The target is a DUF3870 domain-containing protein from Bacillales, and the sequence here may be just one domain of it. The site is mostly a face of β-strands, where aromatic side chains sit among glycines and small polar residues, with further contributions from loops and helical residues.

Target sequence: MGVRNDETIFCTGYSRLPDGMAAKNLYGVMGVGFEIDPESDKIVNASCTFVTNMCNDFIKSILVGHDLKNGVDLPIQKFERRYFGLGKKAIVSAIRDAYNQFEIYKSMTYAEAASE

The starting binder, a helical miniprotein of 63 residues: MSEEERRERIQREIMRRMRRVLRTRKKEAAREAANLYFYFVMKGGEPSEEMKRLLQEVMEILV

Predicted complex (target, then binder):
């Protein structure tokens, strides 16, 4: 579930890292966060936990500006073609989980509006 | 109150919620606590080592 700050919402996704990689990453779990403009459904900020600053900046460069009305397959394809570092599959899984949370948020928003 | 002091108060509240998750071990609550941690970091917060340690335990419940 997202947390609003000003007029944005925040959605997160999480995935498990392989055991060998978990020992190299202090947390053993990959997390991705989207800060989203609810009027446009565009990602305005993104962050990935437990990776280097350079890796995090790269992930931001792919995700920021993306319109979530189109799903996440396109940014995932861009990521998969350009990222050859550790945790590739875990990052993809976390991105999909964050998108699922956004869809849940949108369905709750529609349901709330319909019941009023 | 300084911005640093406000961040410390927010951090302590997040950690209190994390400790509650460790007692109840509910996955939904674990996700909510992890979300607060992420949001704190995204807004420029610098988590303490204790907060990072608590997050590790919370994430084991979540996933």
């Amino acid at each position: 579930m997202g947390v609003r700050n000003d007029e944005t919402i925040f959605c997160t996704g999480y995935s498990r890292l392989p055991d060998g990689m978990a020992a190299k990453n202090l947390y053993g779990v990959m997390g991705v966060g989207f800060e989203i403009d609810p009027e446009s459904d565009k990602i305005v900020n993104a962050s990935c936990t437990f990776v280097t600053n350079m890796c995090n900046d790269f992930i931001k460069s792919i995700l920021v500006g993306h319109d979530l009305k189109n799903g996440v397959d396109l940014p995932i394809q861009k990521f998969e073609r350009r990222y050859f570092g550790l945790g590739k599959k875990a990052i993809v899984s976390a991105i999909r989980d964050a998108y699922n949370q956004f869809e849940i948020y949108k369905s709750m928003t529609y349901a709330e509006a319909a019941s009023e | 109150m300084s911005e640093e002091e406000r961040r410390e108060r927010i951090q302590r509240e997040i950690m209190r919620r994390m400790r509650r998750v460790l007692r109840t071990r509910k996955k939904e609550a674990a996700r909510e606590a992890a979300n607060l941690y992420f949001y704190f970091v995204m807004k420029g917060g610098e988590p303490s080592e204790e907060m990072k340690r608590l997050l590790q335990e919370v994430m084991e419940i979540l996933v």

Every structure and effect below is computed, not measured, and designs are compared by how a structure prediction model scores their interface.

The first design has leucine in place of Val63, the binder's last residue, which rests against target Val29. The replacement is predicted to be tolerated but no real gain, so the starting sequence remains the running best. Leucine keeps that contact and also reaches target Tyr14 and Arp16. Meanwhile binder Phe38 loses touch with target Tyr14, and binder Gln56 loses its hydrogen bond to the backbone of target Leu26, so gains and losses may cancel.

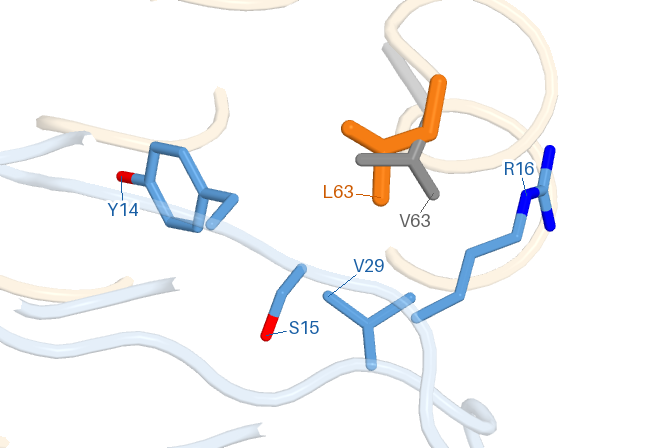
Leucine in place of Val63 beside target Tyr14, Arg16 and Val29, with the old side chain gray, the new one orange and target residues blue. In every panel, a dashed line is a polar contact in that particular model; the discussion ignores those that don't recur across predictions.

Next comes glutamine in place of Lys52, a residue on the binder's third helix that only grazes target Tyr27. Predicted affinity is about level, and lysine stays. The modelled pose is too uncertain to assign contacts to the glutamine, though the result suggests that this positive charge contributes little in the starting design.

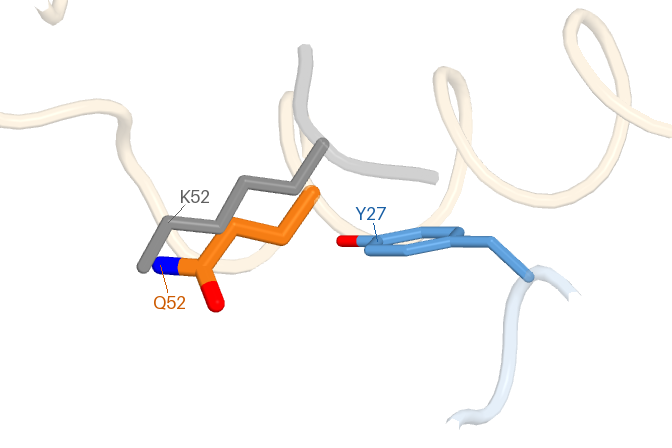
Glutamine in place of Lys52, shown with target Tyr27.

Lysine in place of Glu3 reverses a charge on the first helix, where the glutamate has no consistent contact with the target. The calculation has no clear preference, and the running best is unchanged. This design cannot be placed reliably either, but a position away from the interface would plausibly matter little.

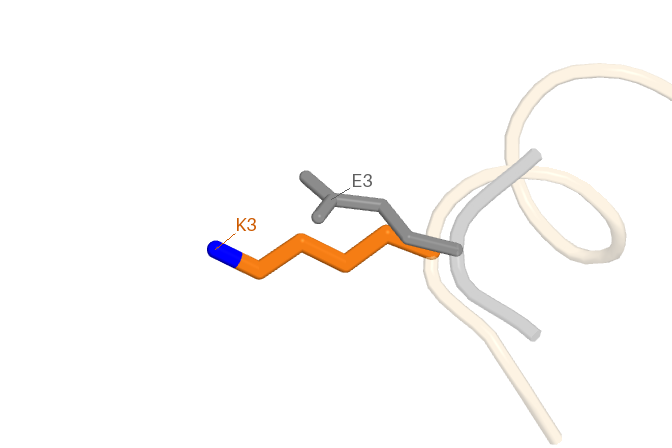
Lysine in place of Glu3, overlaid on the earlier design's pose, with no target residue near enough to draw.

On the second helix, glycine in place of Ala34 removes a methyl group from a residue that lies against target Tyr14 and hydrogen-bonds to it through the backbone. This is predicted to improve binding greatly, and the design becomes the running best. Glycine itself only brushes target Thr12 and Tyr14, but contacts shift around it. Binder Met42 now reaches target Gly33, binder Glu60 reaches target Val29, and binder Val63 reaches target Ser15. In exchange, binder Asn35 gives up its packing against target Thr12 and its hydrogen bond to Tyr14, and binder Phe38 leaves target Phe10. Glycine usually costs helix stability, so the likely explanation is steric: without the methyl, the binder may settle more snugly against the strands.

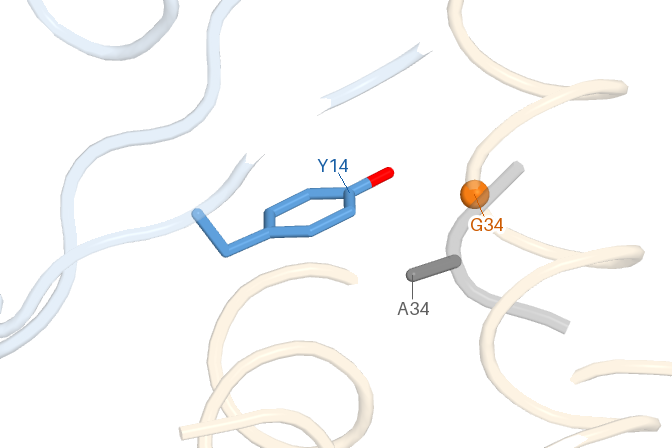
Glycine in place of Ala34, shown with target Tyr14.

With Gly34 carried forward, the next design has histidine in place of Gln56 and methionine in place of Val63. The glutamine lies against target Tyr27 and Phe50, and the valine against target Tyr14, Ser15 and Val29. The pair is strongly disfavored by the calculation and is dropped. No dependable pose emerges, so contacts cannot explain the loss, and the blame cannot be assigned to either replacement.

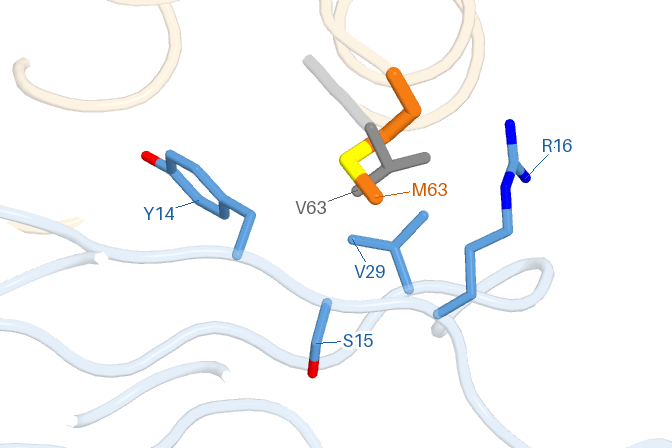
Methionine in place of Val63, shown with target Tyr14, Ser15, Arg16 and Val29.

Tryptophan in place of Phe38 enlarges a second-helix ring that sits in the middle of the site, touching target Thr12, Tyr14, Gly31, Val32, Gly33, Ser47 and Thr49. Predicted affinity falls sharply, and phenylalanine is kept. The model cannot settle where the tryptophan goes. One reasonable guess is that the target's glycines leave a shallow hollow that fits a phenyl ring but not the larger indole.

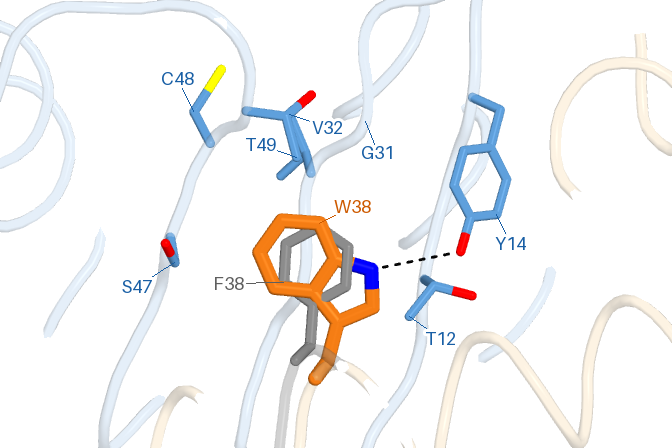
Tryptophan in place of Phe38, shown with target Thr12, Tyr14, Gly31, Val32, Ser47 and Thr49.

Further along that helix, a design combines phenylalanine in place of Tyr39 with leucine in place of Lys43. The tyrosine leans on target Phe10, and the lysine forms a salt bridge with target Glu35. Together the replacements are predicted to impair binding, and neither is retained. Phenylalanine still meets target Phe10, and binder Lys52 picks up target Phe50, but leucine finds no lasting partner. The lost salt bridge is the natural suspect, although removal of the tyrosine hydroxyl is not tested separately.

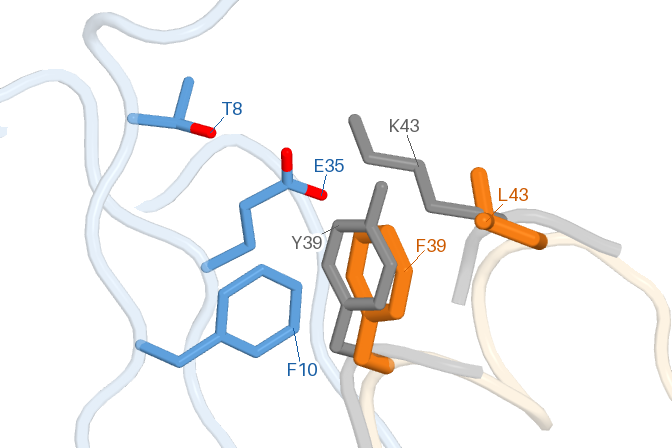
Leucine in place of Lys43 and phenylalanine in place of Tyr39, shown with target Thr8, Phe10 and Glu35.

Back at the C-terminus, tryptophan in place of Val63 puts a large aromatic group where valine meets target Tyr14, Ser15 and Val29. The design is inferior by the score and is set aside. Tryptophan holds those contacts and adds target Arg16, while binder Met59 comes away from target Phe50. Its bulk may disturb the seating of the third helix, which would explain why touching more of the target does not help.

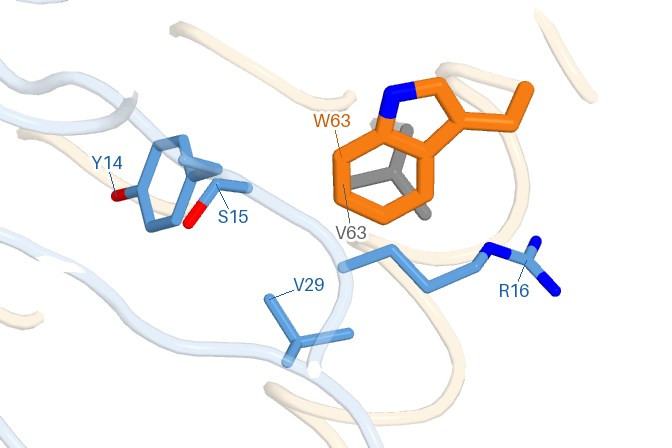
Tryptophan in place of Val63, shown with target Tyr14, Ser15, Arg16 and Val29.

Alanine in place of Val63 instead shrinks the side chain facing target Tyr14, Ser15 and Val29. This is predicted to be damaging, so valine stays. Alanine retains only target Val29, and a new contact between binder Met59 and target Thr49 apparently does not compensate. Taken with the leucine and tryptophan results, this suggests that a medium-sized, branched hydrophobic residue suits the position.

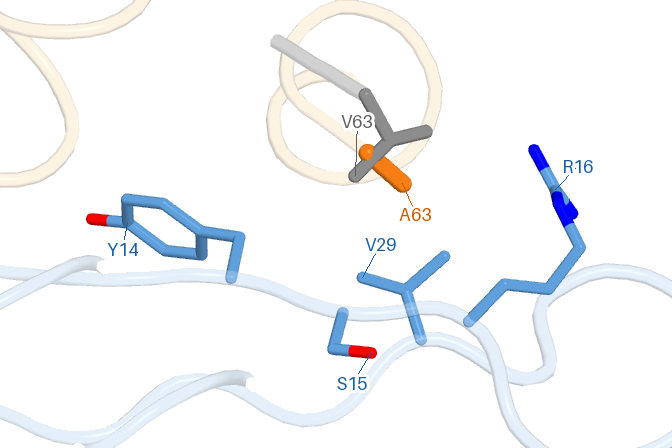
Alanine in place of Val63, shown with target Tyr14, Ser15, Arg16 and Val29.

The next design has phenylalanine in place of Met42 and leucine in place of Met59. The first methionine spans target Phe10, Gly33, Asn45, Ala46 and Ser47, while the second touches target Tyr14, Val29 and Phe50. Predicted affinity falls, and both methionines remain. The new ring extends to target Phe34 and Glu35, whereas leucine no longer reaches target Phe50. Binder Arg31 gains target Tyr14, but the salt bridge from binder Lys43 to target Glu35 disappears, as do the contacts of binder Glu60 with target Val29 and binder Val63 with target Ser15. The rigid ring may crowd the salt bridge, or leucine may be too short; this design cannot separate the two.

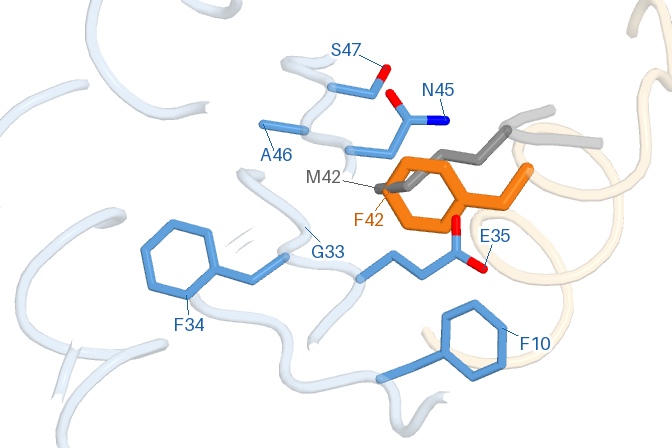
Phenylalanine in place of Met42, shown with target Phe10, Gly33, Phe34, Glu35, Asn45 and Ser47.

Arginine in place of Lys52 keeps the positive charge at a position that now only skims target Phe50. The replacement is predicted to be advantageous and joins the running best. Arginine has no persistent target contact of its own, though binder Met59 trades target Phe50 for Met30. The contacts do not really explain the gain, which might come indirectly from the stability or position of the third helix.

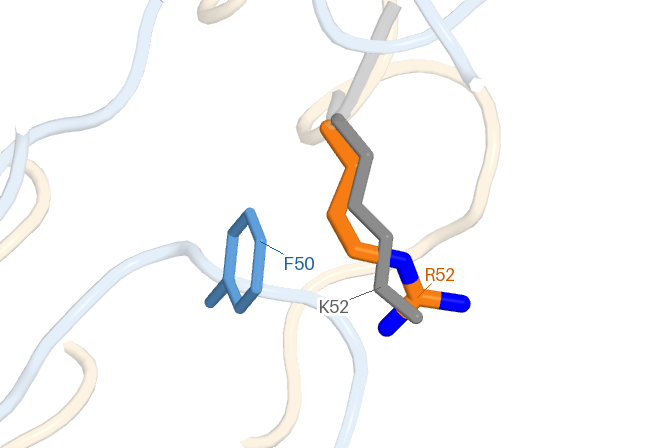
Arginine in place of Lys52, shown with target Phe50.

On the binder carrying Gly34 and Arg52, leucine in place of Met42 alters a side chain that touches target Phe10, Gly33, Glu35, Asn45, Ala46 and Ser47. The calculation disfavors it, and methionine is kept. Leucine preserves most of that packing and adds a backbone hydrogen bond with target Asn45, but loses target Gly33. A flexible, unbranched methionine probably follows this surface better, which would also fit the earlier design containing phenylalanine here.

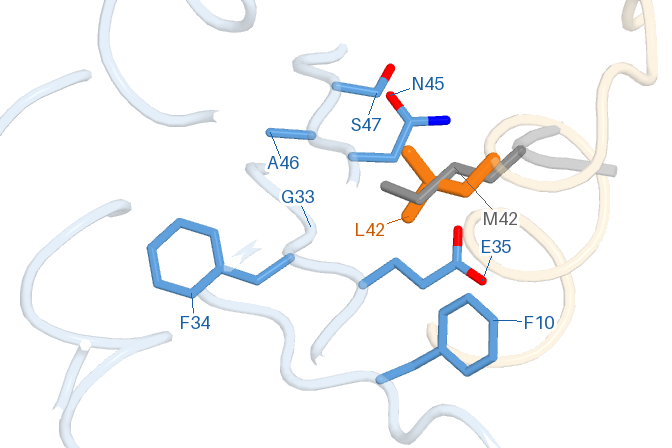
Leucine in place of Met42, shown with target Phe10, Gly33, Glu35, Asn45, Ala46 and Ser47.

Another design pairs alanine in place of Gly34 with arginine in place of Glu46. The glycine lightly touches target Thr12 and Tyr14, and the glutamate sits in a binder loop with no regular partner on the target. Predicted affinity drops steeply, and the running best stands. Alanine just grazes target Tyr14 and arginine makes no stable contact, while binder Met59 loses target Met30 and binder Val63 loses target Ser15. Since removing this methyl group alone gives a large predicted gain, its return is the likely cause, though the charge reversal may contribute.

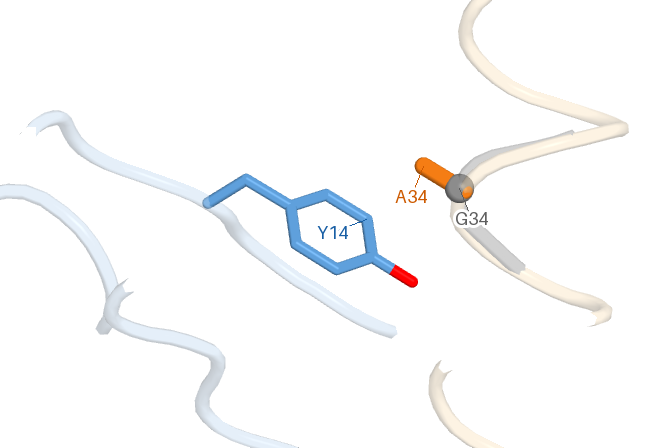
Alanine in place of Gly34 beside target Tyr14, with the old binder overlaid on the new pose.

Methionine in place of Leu55 lengthens a third-helix residue that is in marginal contact with target Thr49. By the score the two designs are about equal, so the replacement is not adopted. Methionine does reach target Tyr14, but that ring already has binder Phe38, Met59, Leu62 and Val63 around it, and another neighbor may add little.

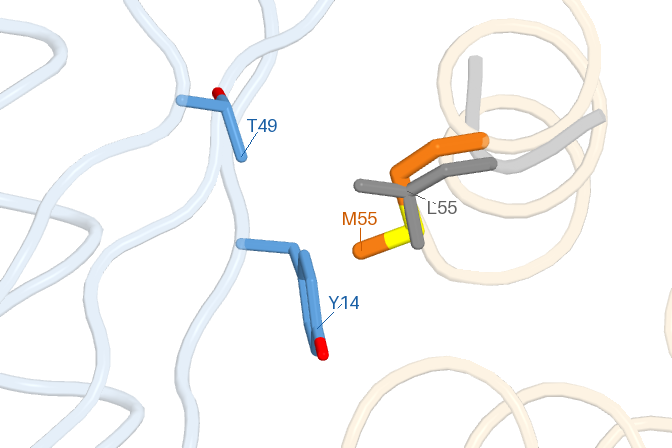
Methionine in place of Leu55, shown with target Tyr14 and Thr49.

Glycine in place of Leu62 removes a side chain that lies against target Tyr14 near the end of the third helix. This is predicted to impair binding severely, and leucine stays. Glycine hardly reaches the tyrosine, and binder Arg31 shifts its packing from target Gln101 to Tyr14. Lost hydrophobic cover and a looser helix end could both be responsible. Glycine at binder position 34 seems to make room beside this same ring, whereas here it probably leaves a gap.

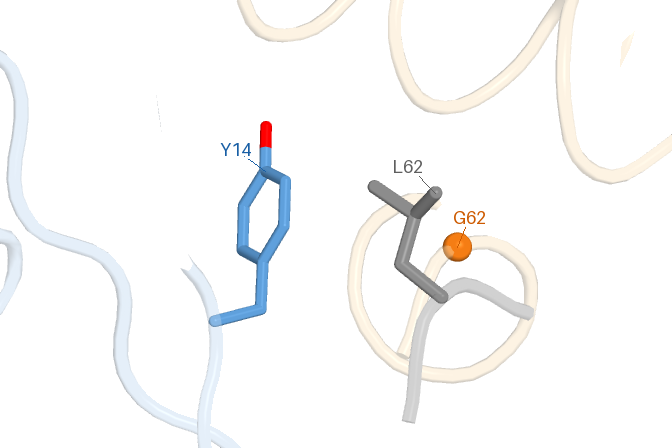
Glycine in place of Leu62, shown with target Tyr14.

Valine in place of Asn35 comes together with methionine in place of Leu55. The asparagine, on the second helix, hydrogen-bonds to target Thr12, and the leucine only brushes target Thr49. Predicted affinity rises, and both replacements enter the running best. Valine makes light contact with target Phe10, Thr12 and Tyr14, and methionine with target Tyr14. Because the methionine alone is neutral, the gain probably comes from valine or from the combination. A small nonpolar group may suit these aromatic surroundings better than an amide that must shed water, although such faint contacts are thin evidence.

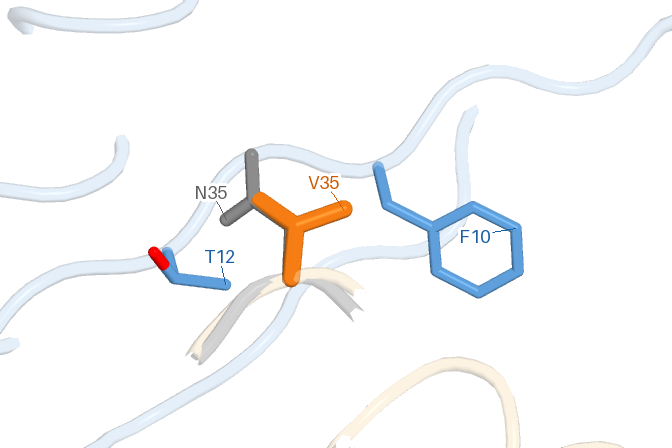
Valine in place of Asn35, shown with target Phe10 and Thr12.

Isoleucine in place of Phe38 puts a branched aliphatic group where the ring covers target Thr12, Tyr14, Gly31 through Gly33, and Ser47 through Thr49. The design is far inferior by the score and is discarded. Isoleucine picks up target Phe10 but loses Val32, Gly33, Ser47 and Cys48, and binder Met42 also leaves target Gly33. New packing of binder Tyr37 against target Thr49 and a hydrogen bond from binder Gln56 to the backbone of target Val29 do not make up for it. Together with the tryptophan result, this points to a hollow that prefers a flat ring of phenylalanine's size.

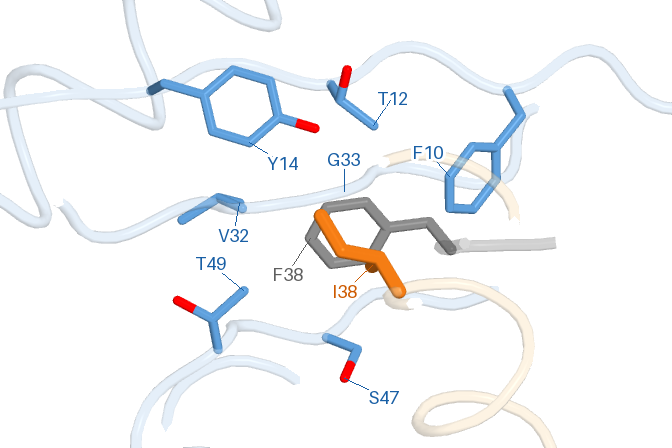
Isoleucine in place of Phe38, shown with target Phe10, Thr12, Tyr14, Val32, Gly33, Ser47 and Thr49.

The best design overall has glycine in place of Ala34, valine in place of Asn35, arginine in place of Lys52 and methionine in place of Leu55. It is predicted to bind far better than the start, and its interface is modelled with confidence.

Final sequence: MSEEERRERIQREIMRRMRRVLRTRKKEAAREAGVLYFYFVMKGGEPSEEMRRLMQEVMEILV

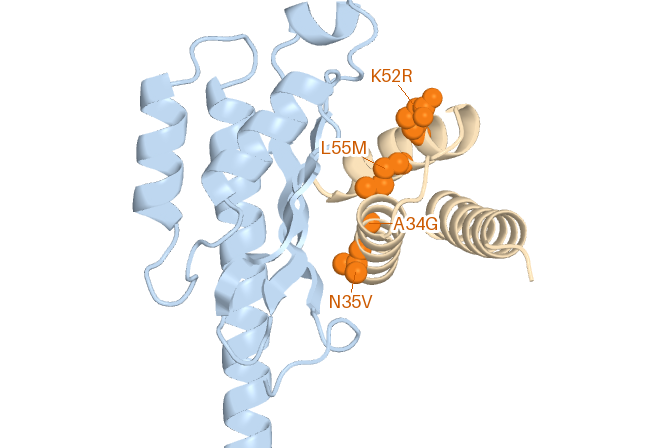
The whole final complex, with the target pale blue, the binder pale orange and the side chains that differ from the start as orange spheres.

For this target, the predictions favor a helix lying close against the strands. On the binder, that means glycine at position 34, phenylalanine at 38 over target Gly31 to Gly33, and flexible methionine at 42 reaching target Phe10, Gly33 and Asn45 to Ser47. Valine at binder position 35 is favored too, at least alongside methionine at 55, and arginine at 52 helps for reasons the contacts leave open.

The predictions also favor hydrophobic cover around target Tyr14 and Val29, supplied by binder Met59, Leu62 and a medium-sized branched residue at 63. In the final model, salt bridges join binder Arg31 to target Asp97, binder Lys43 to target Glu35, and binder Glu60 to target Arg16. None is tested alone, but both designs seen to lose the Lys43 bridge are disfavored. The binder changes to avoid, by these calculations, are even a methyl group at 34, a larger ring or a branched aliphatic residue at 38, leucine at 42, removal of the side chain at 62, and a very small or very bulky residue at 63.